Side-chain replacements in a nanobody designed against an HxlR family regulator

The nanobody covered a patch of β-strands, with neighbouring loops and helices, on an HxlR family transcriptional regulator from Methanobrevibacter. This surface mixed nonpolar side chains with charged residues and exposed backbone. All structures and outcomes here were computed rather than measured, so experiments might show different effects on binding.

Target sequence: MNTYSKCPIDLVVRLFKKKWVIEILRDLFFGKSRFSEFKQGKPNLSNKVLSNCLKAMEKDGLIKRISDRYERDVEYILTKKGQALNKIVYELAMFSIDEDLGDTKFNEETKGKMKRSFKDKLLFK

Starting nanobody sequence: DVQLQASGGGSVQAGGSLRLSCVASQNIETIELMGWYRQVPGSQRERVALISRVRIYYAGSVEGRFTISRDNAKNSIYLQMNNLKPEDSAVYYCRANEGREYWGQGTQVTVSS

Backbone model:
Amino acid sequence: MNTYSKCPIDLVVRLFKKKWVIEILRDLFFGKSRFSEFKQGKPNLSNKVLSNCLKAMEKDGLIKRISDRYERDVEYILTKKGQALNKIVYELAMFSIDEDLGDTKFNEETKGKMKRSFKDKLLFK
Amino acid sequence: DVQLQASGGGSVQAGGSLRLSCVASQNIETIELMGWYRQVPGSQRERVALISRVRIYYAGSVEGRFTISRDNAKNSIYLQMNNLKPEDSAVYYCRANEGREYWGQGTQVTVSS
Repeated sequence: MNTYSKCPIDLVVRLFKKKWVIEILRDLFFGKSRFSEFKQGKPNLSNKVLSNCLKAMEKDGLIKRISDRYERDVEYILTKKGQALNKIVYELAMFSIDEDLGDTKFNEETKGKMKRSFKDKLLFK
Repeated sequence: DVQLQASGGGSVQAGGSLRLSCVASQNIETIELMGWYRQVPGSQRERVALISRVRIYYAGSVEGRFTISRDNAKNSIYLQMNNLKPEDSAVYYCRANEGREYWGQGTQVTVSS
């Protein structure tokens, strides 16, 4: 028998269990597509860990690796399945902003600007 | 094989606009990835903008100024370049990936200060 329930929530949680998956998804939704771009702002993310994360995301069908024959212009792009996670990532951001999860309390004007930025990148048109 | 023909380059003053076109020899609806790259002599190619079946990606340096689009009926993609800066000067190449990667010839963009 399978050891996991048929609950849809349990099934989707497996996609996020590997470290960095959510952060890489955010980066993809913000228009990054290159290995070096995913490393930016993540000083604790080693090349090996990032490579393994991208491979796992590809195996799960969230991204596709597109390269040329010389491996010079390698791009990681969202699949249709990966794109469909946009609303989940958006709601994670909304929860974090509304509940002041960061170390700094933001005023309502700043929160409004942050929410507009996430809406534009994750829910565009 | 996919053949790509890029055009629309030229010379403009800083702050100006140009629109690049790339015509493909086949139906682009099924192409996994198309886009624009640019190269200055002596440097590696730089990604500018990509369009897949599901999403558009921009280099940070052009976001908000450049817009990639496609017209499936004309088998074409476009790059609308606004508020051009001298650092945007380069040869712009069109890329398509359909099982393997294809490149157009290139079109020169020159932005004077």

Residues were numbered sequentially along each chain, not by an antibody scheme. Each candidate carried replacements in the binder and was compared with the running best from which it was made, initially the starting design.

The first candidate changed E to A at position 29, a CDR1 site with no steady contact with the target. Predicted binding was essentially unchanged, and the replacement was not kept. Alanine made no steady contact either, which probably explained why the lost charge mattered little.

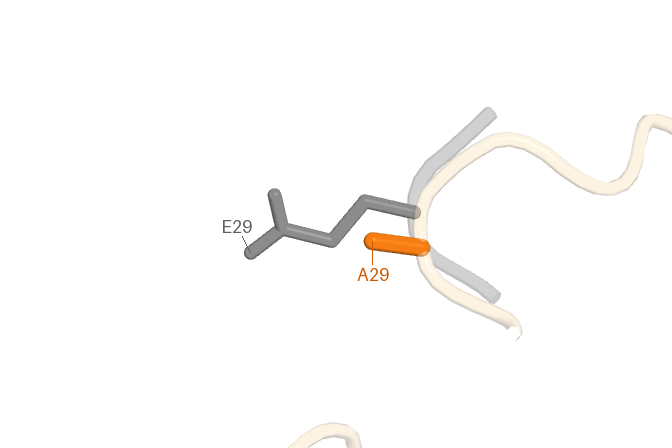
E to A at position 29, with no target residue near enough to draw; close-ups show old side chains in gray, new ones in orange and target residues in blue. Dashes in these pictures mark polar contacts in a single prediction; some don't hold up in repeat predictions, and the text doesn't count them.

In CDR2, L to V at position 50 shortened a side chain that lay against target E75. Predicted affinity decreased sharply, and the nanobody could not be placed reliably. Valine branches next to the backbone and cannot hydrogen-bond through its side chain, so it may have lost leucine's contact while offering nothing in return.

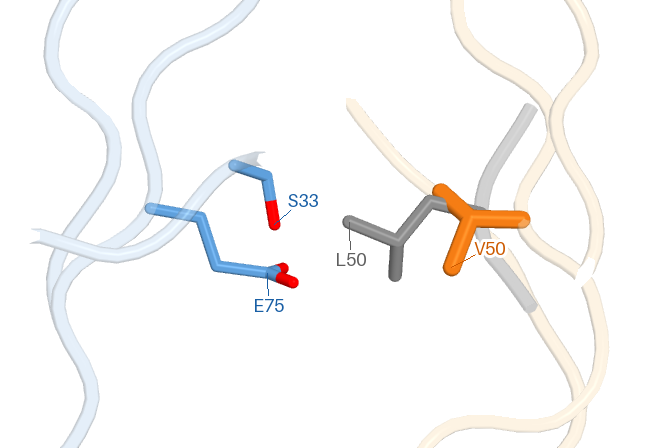
L to V at position 50, beside target S33 and E75.

R to S at position 55 replaced a CDR2 arginine that rested on target F29 and hydrogen-bonded to target Q83 and the backbone of F29 and K121. The candidate came out behind in the prediction. Its placement was uncertain; the arginine's contacts may have helped the loop as it then stood, without being required in every setting.

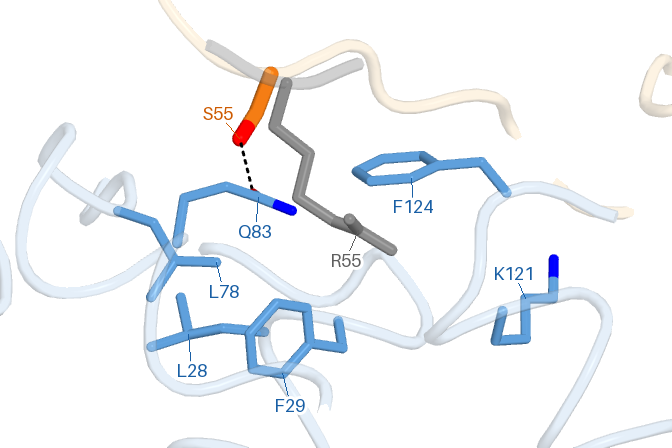
R to S at position 55, near target F29, Q83 and K121.

L to V at position 50 was then paired with S to R at position 52. The leucine touched target E75, while the serine only grazed target I77. The pair was predicted to be highly damaging and gave no dependable binding geometry. Valine alone had already carried a large penalty, so the arginine's effect was unknown.

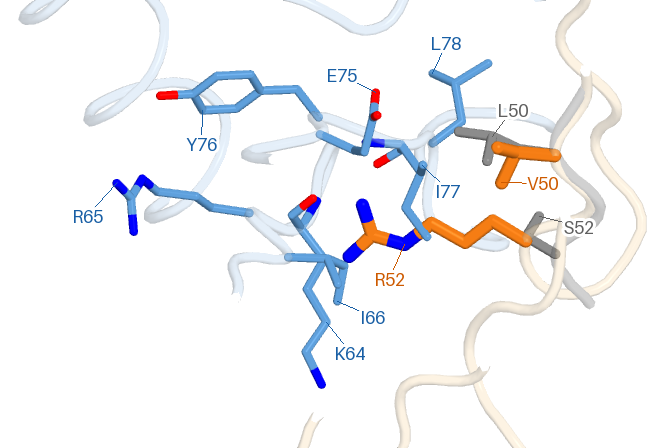
L to V at position 50 and S to R at position 52, overlaid on the earlier pose near target I66, E75 and I77.

Another candidate combined Y to D at position 57 with Y to L at position 58, both in CDR2. Binder Y57 lay against target G31, S33 and I77 and hydrogen-bonded to the backbone of target L78, whereas Y58 merely brushed target G31. Predicted binding was greatly reduced, with no clear pose. Aspartate probably could not fill the ring's place, although either replacement might have contributed.

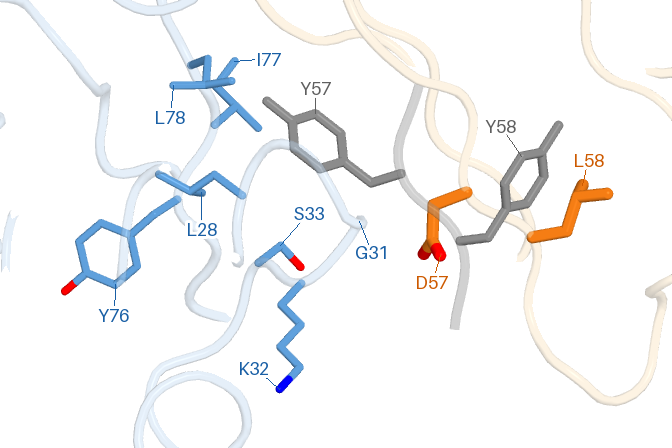
Y to D at position 57 and Y to L at position 58, with target G31, S33, I77 and L78.

E to Q at position 32 was tried with Y to D at position 57. Binder E32, in CDR1, formed a salt bridge with target K64, and Y57 spanned target G31, S33 and I77. The combination was predicted to destabilize the complex severely. New contacts could not be assigned, but neutral glutamine cannot form a salt bridge, which may have compounded the loss of the ring.

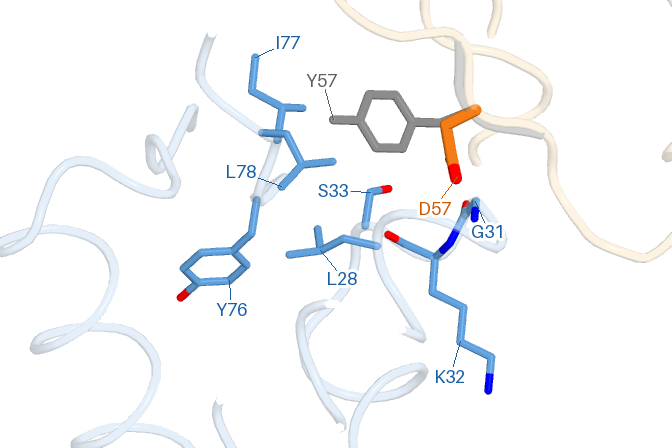
Y to D at position 57, overlaid on the earlier pose beside target G31, S33, I77 and L78.

L to N at position 50 and Y to G at position 57 altered the residues touching target E75 and target G31, S33 and I77, respectively. This candidate fell far behind in the prediction and had no settled orientation. Glycine presumably left the tyrosine's space empty, and asparagine could not be judged separately.

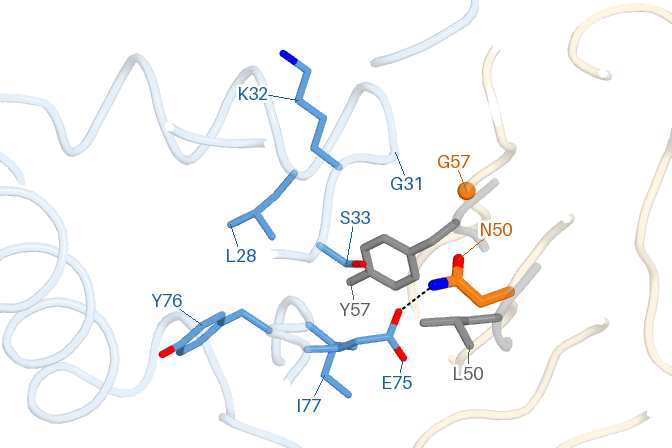
L to N at position 50 and Y to G at position 57, near target G31, S33, E75 and I77.

L to D at position 33 changed a CDR1 residue seated on target I66, E75 and I77. A large decrease in predicted affinity followed, and no reliable complex emerged. Aspartate likely suited this site poorly, since it would put a negative charge beside two nonpolar side chains and another acid.

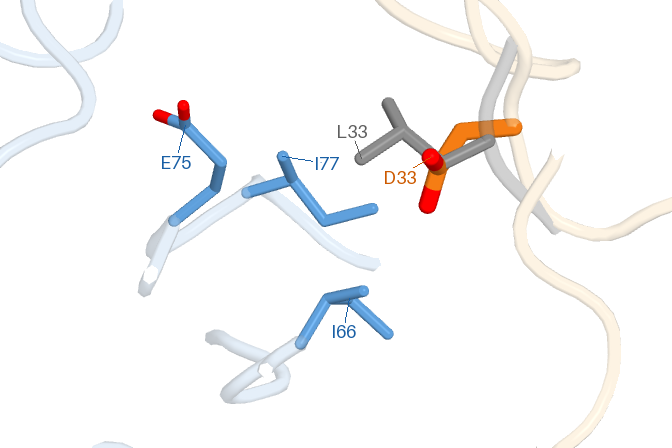
L to D at position 33, overlaid on the earlier pose against target I66, E75 and I77.

Y to R at position 57 came with E to P at position 101. The tyrosine contacted target G31, S33, I77 and L78, while the CDR3 glutamate lay against the similarly charged target D68. Predicted binding was much reduced, leaving the interface undefined. Any relief of repulsion was perhaps outweighed by losing the ring or by proline constraining CDR3.

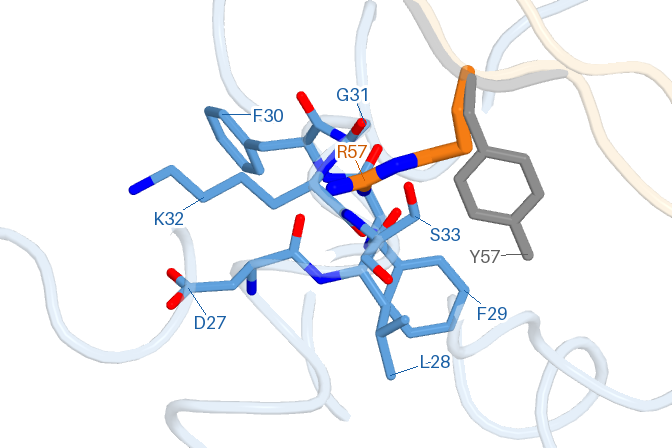
Y to R at position 57, overlaid on the earlier pose near target F29, G31 and S33.

Next, L to I at position 33 accompanied Y to D at position 57, changing two residues that both touched target I77. The prediction put this candidate far behind, without a trustworthy pose. The result matched the other candidates lacking binder Y57, so it said little about isoleucine at position 33.

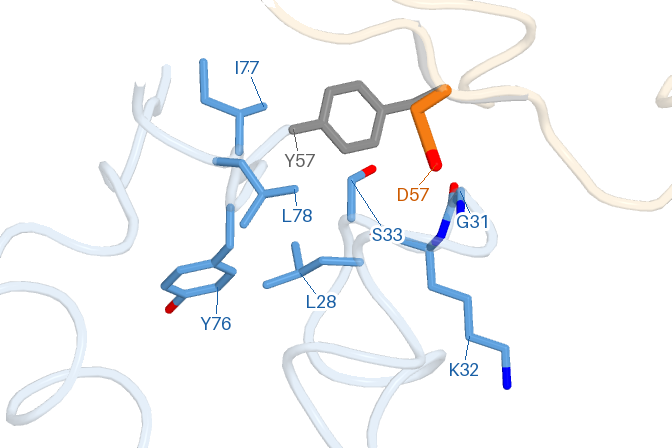
Y to D at position 57, overlaid on the earlier pose with target G31, S33, I77 and L78.

E to R at position 29 was combined with R to G at position 55. The glutamate had no steady partner, whereas the arginine engaged target F29, Q83 and K121. Together they were predicted to be strongly damaging, and the binding mode was unresolved. Glycine may have loosened CDR2, though an effect of the charge reversal could not be excluded.

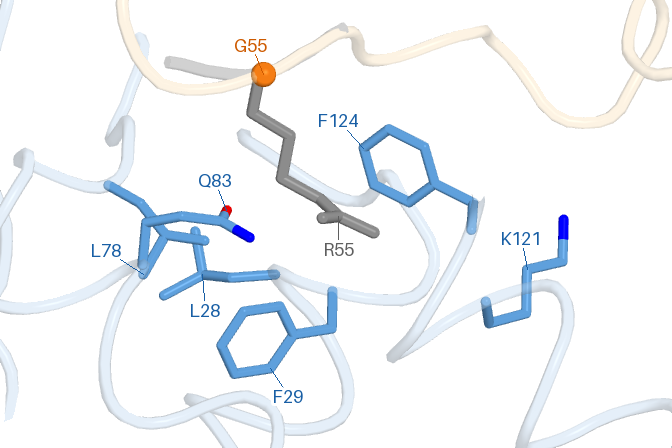
R to G at position 55, overlaid on the earlier pose near target F29, Q83 and K121.

I to S at position 56 changed a CDR2 residue that had no steady contact with the target. Predicted binding was greatly improved, and this candidate became the running best. Serine itself only brushed target G31, but binder Y58 gained a backbone-to-backbone hydrogen bond with that glycine, while binder R95 lost its bond to the backbone of target D73. The benefit was probably indirect, with a small, unbranched residue letting the CDR2 backbone settle against the target loop.

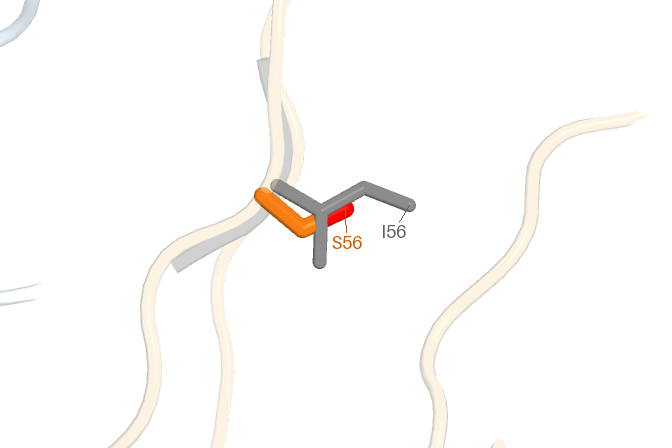
I to S at position 56, with no target residue near enough to draw.

R to N at position 53 was then introduced with R to A at position 55. Binder R53 had no steady partner, while R55 now lay on target F29 and L78 and hydrogen-bonded to target Q83 and the F29 backbone. Predicted affinity increased, and both replacements were carried forward. Binder N53 made no steady contact, A55 grazed target L78 and Q83, and binder R95 gained a salt bridge with target D73. R55 was thus dispensable in this setting, but the local contacts did not explain the gain, and neither replacement could be credited alone.

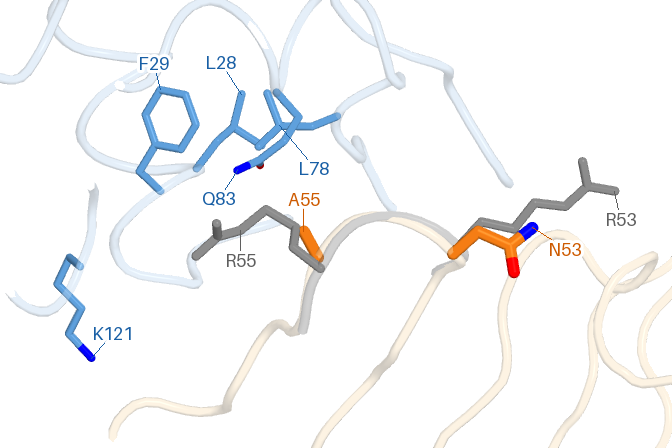
R to N at position 53 and R to A at position 55, near target F29, L78 and Q83.

L to Q at position 33 and L to V at position 50 replaced two leucines touching target E75, the first also covering target I66 and I77. The pair was predicted to destabilize the complex greatly, and no new contacts could be trusted. Valine had been unfavorable before, and polar glutamine may also have matched the isoleucines poorly.

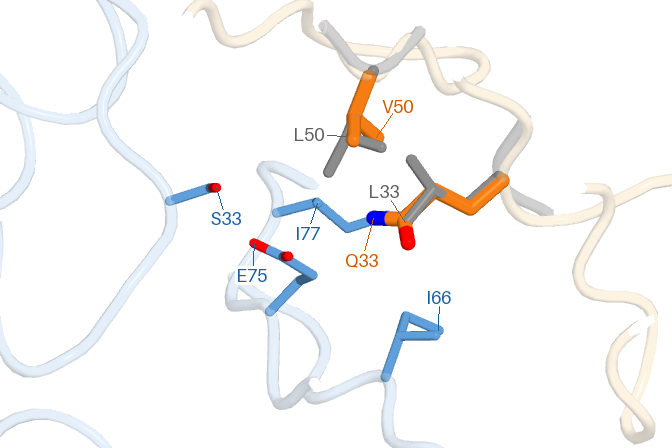
L to Q at position 33 and L to V at position 50, overlaid on the earlier pose with target S33, I66, E75 and I77.

A further candidate carried A to Y at position 55 and S to G at position 56. The alanine lightly touched target L78 and Q83, and the serine target G31. Predicted affinity dropped steeply, with no well-defined pose. A bulky ring may have crowded the site, or glycine may have made the loop too flexible.

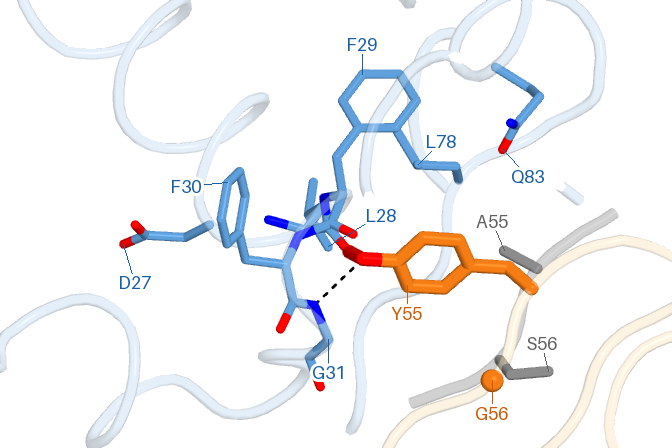
A to Y at position 55 and S to G at position 56, beside target F29, G31, L78 and Q83.

L to F at position 33 was joined by N to W at position 97, in CDR3. Both original residues lay on target I66, and the leucine also met target E75 and I77. The candidate came out far behind in the prediction and could not be positioned with confidence. Two aromatic rings were possibly more than this part of the interface could hold.

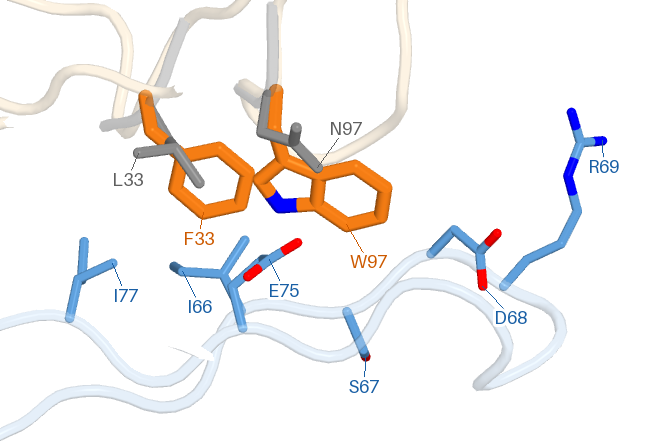
L to F at position 33 and N to W at position 97, overlaid on the earlier pose near target I66, D68, E75 and I77.

L to S at position 50 was paired with R to K at position 95, in CDR3. The leucine rested on target E75, and the arginine formed a salt bridge with target D73. The pair was predicted to be advantageous and entered the running best. Serine hydrogen-bonded to target E75, and lysine formed salt bridges with both target D68 and D73. Binder Y37 gained contact and a hydrogen bond with target D73, binder R100 met target R69, and binder V54 lost touch with target Q83. Better polar pairing with the target's acids likely helped, although the two contributions were not separated.

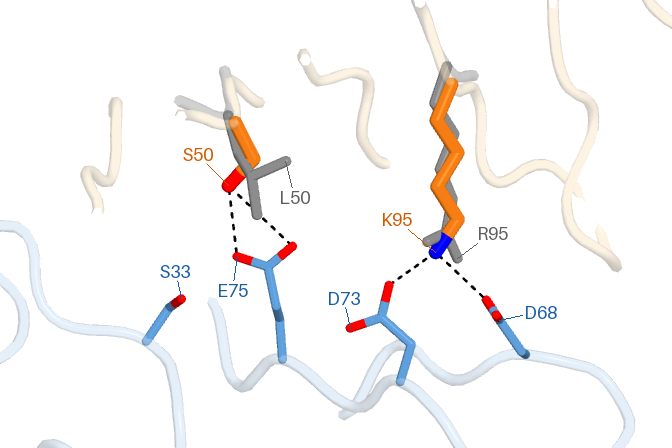
L to S at position 50 and R to K at position 95, with target S33, D68, D73 and E75.

E to Q at position 32 was combined with A to E at position 55. Binder E32 formed a salt bridge with target K64 and touched target I66, while A55 grazed target L78 and Q83. Predicted binding was sharply reduced, and the pose was uncertain. Losing the salt bridge, placing a charge near nonpolar target L78, or both could have been responsible.

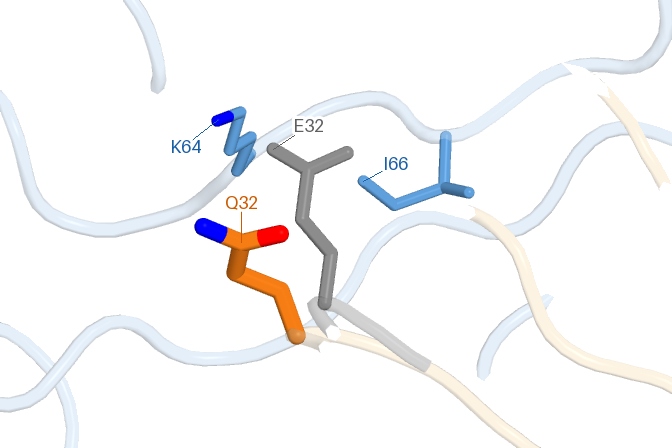
E to Q at position 32, overlaid on the earlier pose beside target K64 and I66.

The best design overall carried L to S at position 50, R to N at position 53, R to A at position 55, I to S at position 56 and R to K at position 95. It came out far ahead of the start in the prediction, with a confidently modelled interface.

Final nanobody sequence: DVQLQASGGGSVQAGGSLRLSCVASQNIETIELMGWYRQVPGSQRERVASISNVASYYAGSVEGRFTISRDNAKNSIYLQMNNLKPEDSAVYYCKANEGREYWGQGTQVTVSS

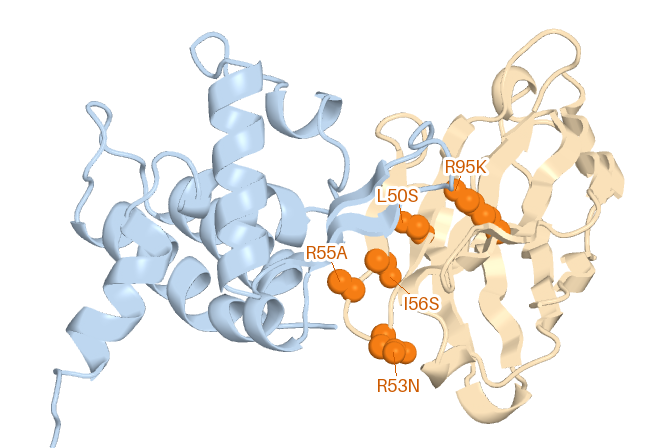
The whole final complex, with the target in pale blue, the binder in pale orange and side chains that differ from the start as orange spheres.

The predictions favored a binder that covered target I66 and I77 with L33 and laid the ring of Y57 across target G31, S33 and I77. Binder V54 and N97 extended this contact to target L78 and I66, respectively. Around it, the favored design matched polar groups: binder E32 with target K64, binder R47 with target E37 and E75, binder S50 with target E75, binder Y37 with target D73, binder K95 with target D68 and D73, and binder E63 with target K121. Serine at position 56 was the only gain traced to a single replacement, and alanine suited position 55 alongside N53 and S56.

The predictions disfavored aspartate at position 33 and valine at position 50, and to a lesser degree serine at position 55 in the starting loop. With less certainty, because these replacements came only in pairs, they also argued against removing binder Y57, neutralizing binder E32, placing aromatic rings at positions 33 and 97, putting glycine at position 55 or 56, and putting tyrosine or glutamate at position 55.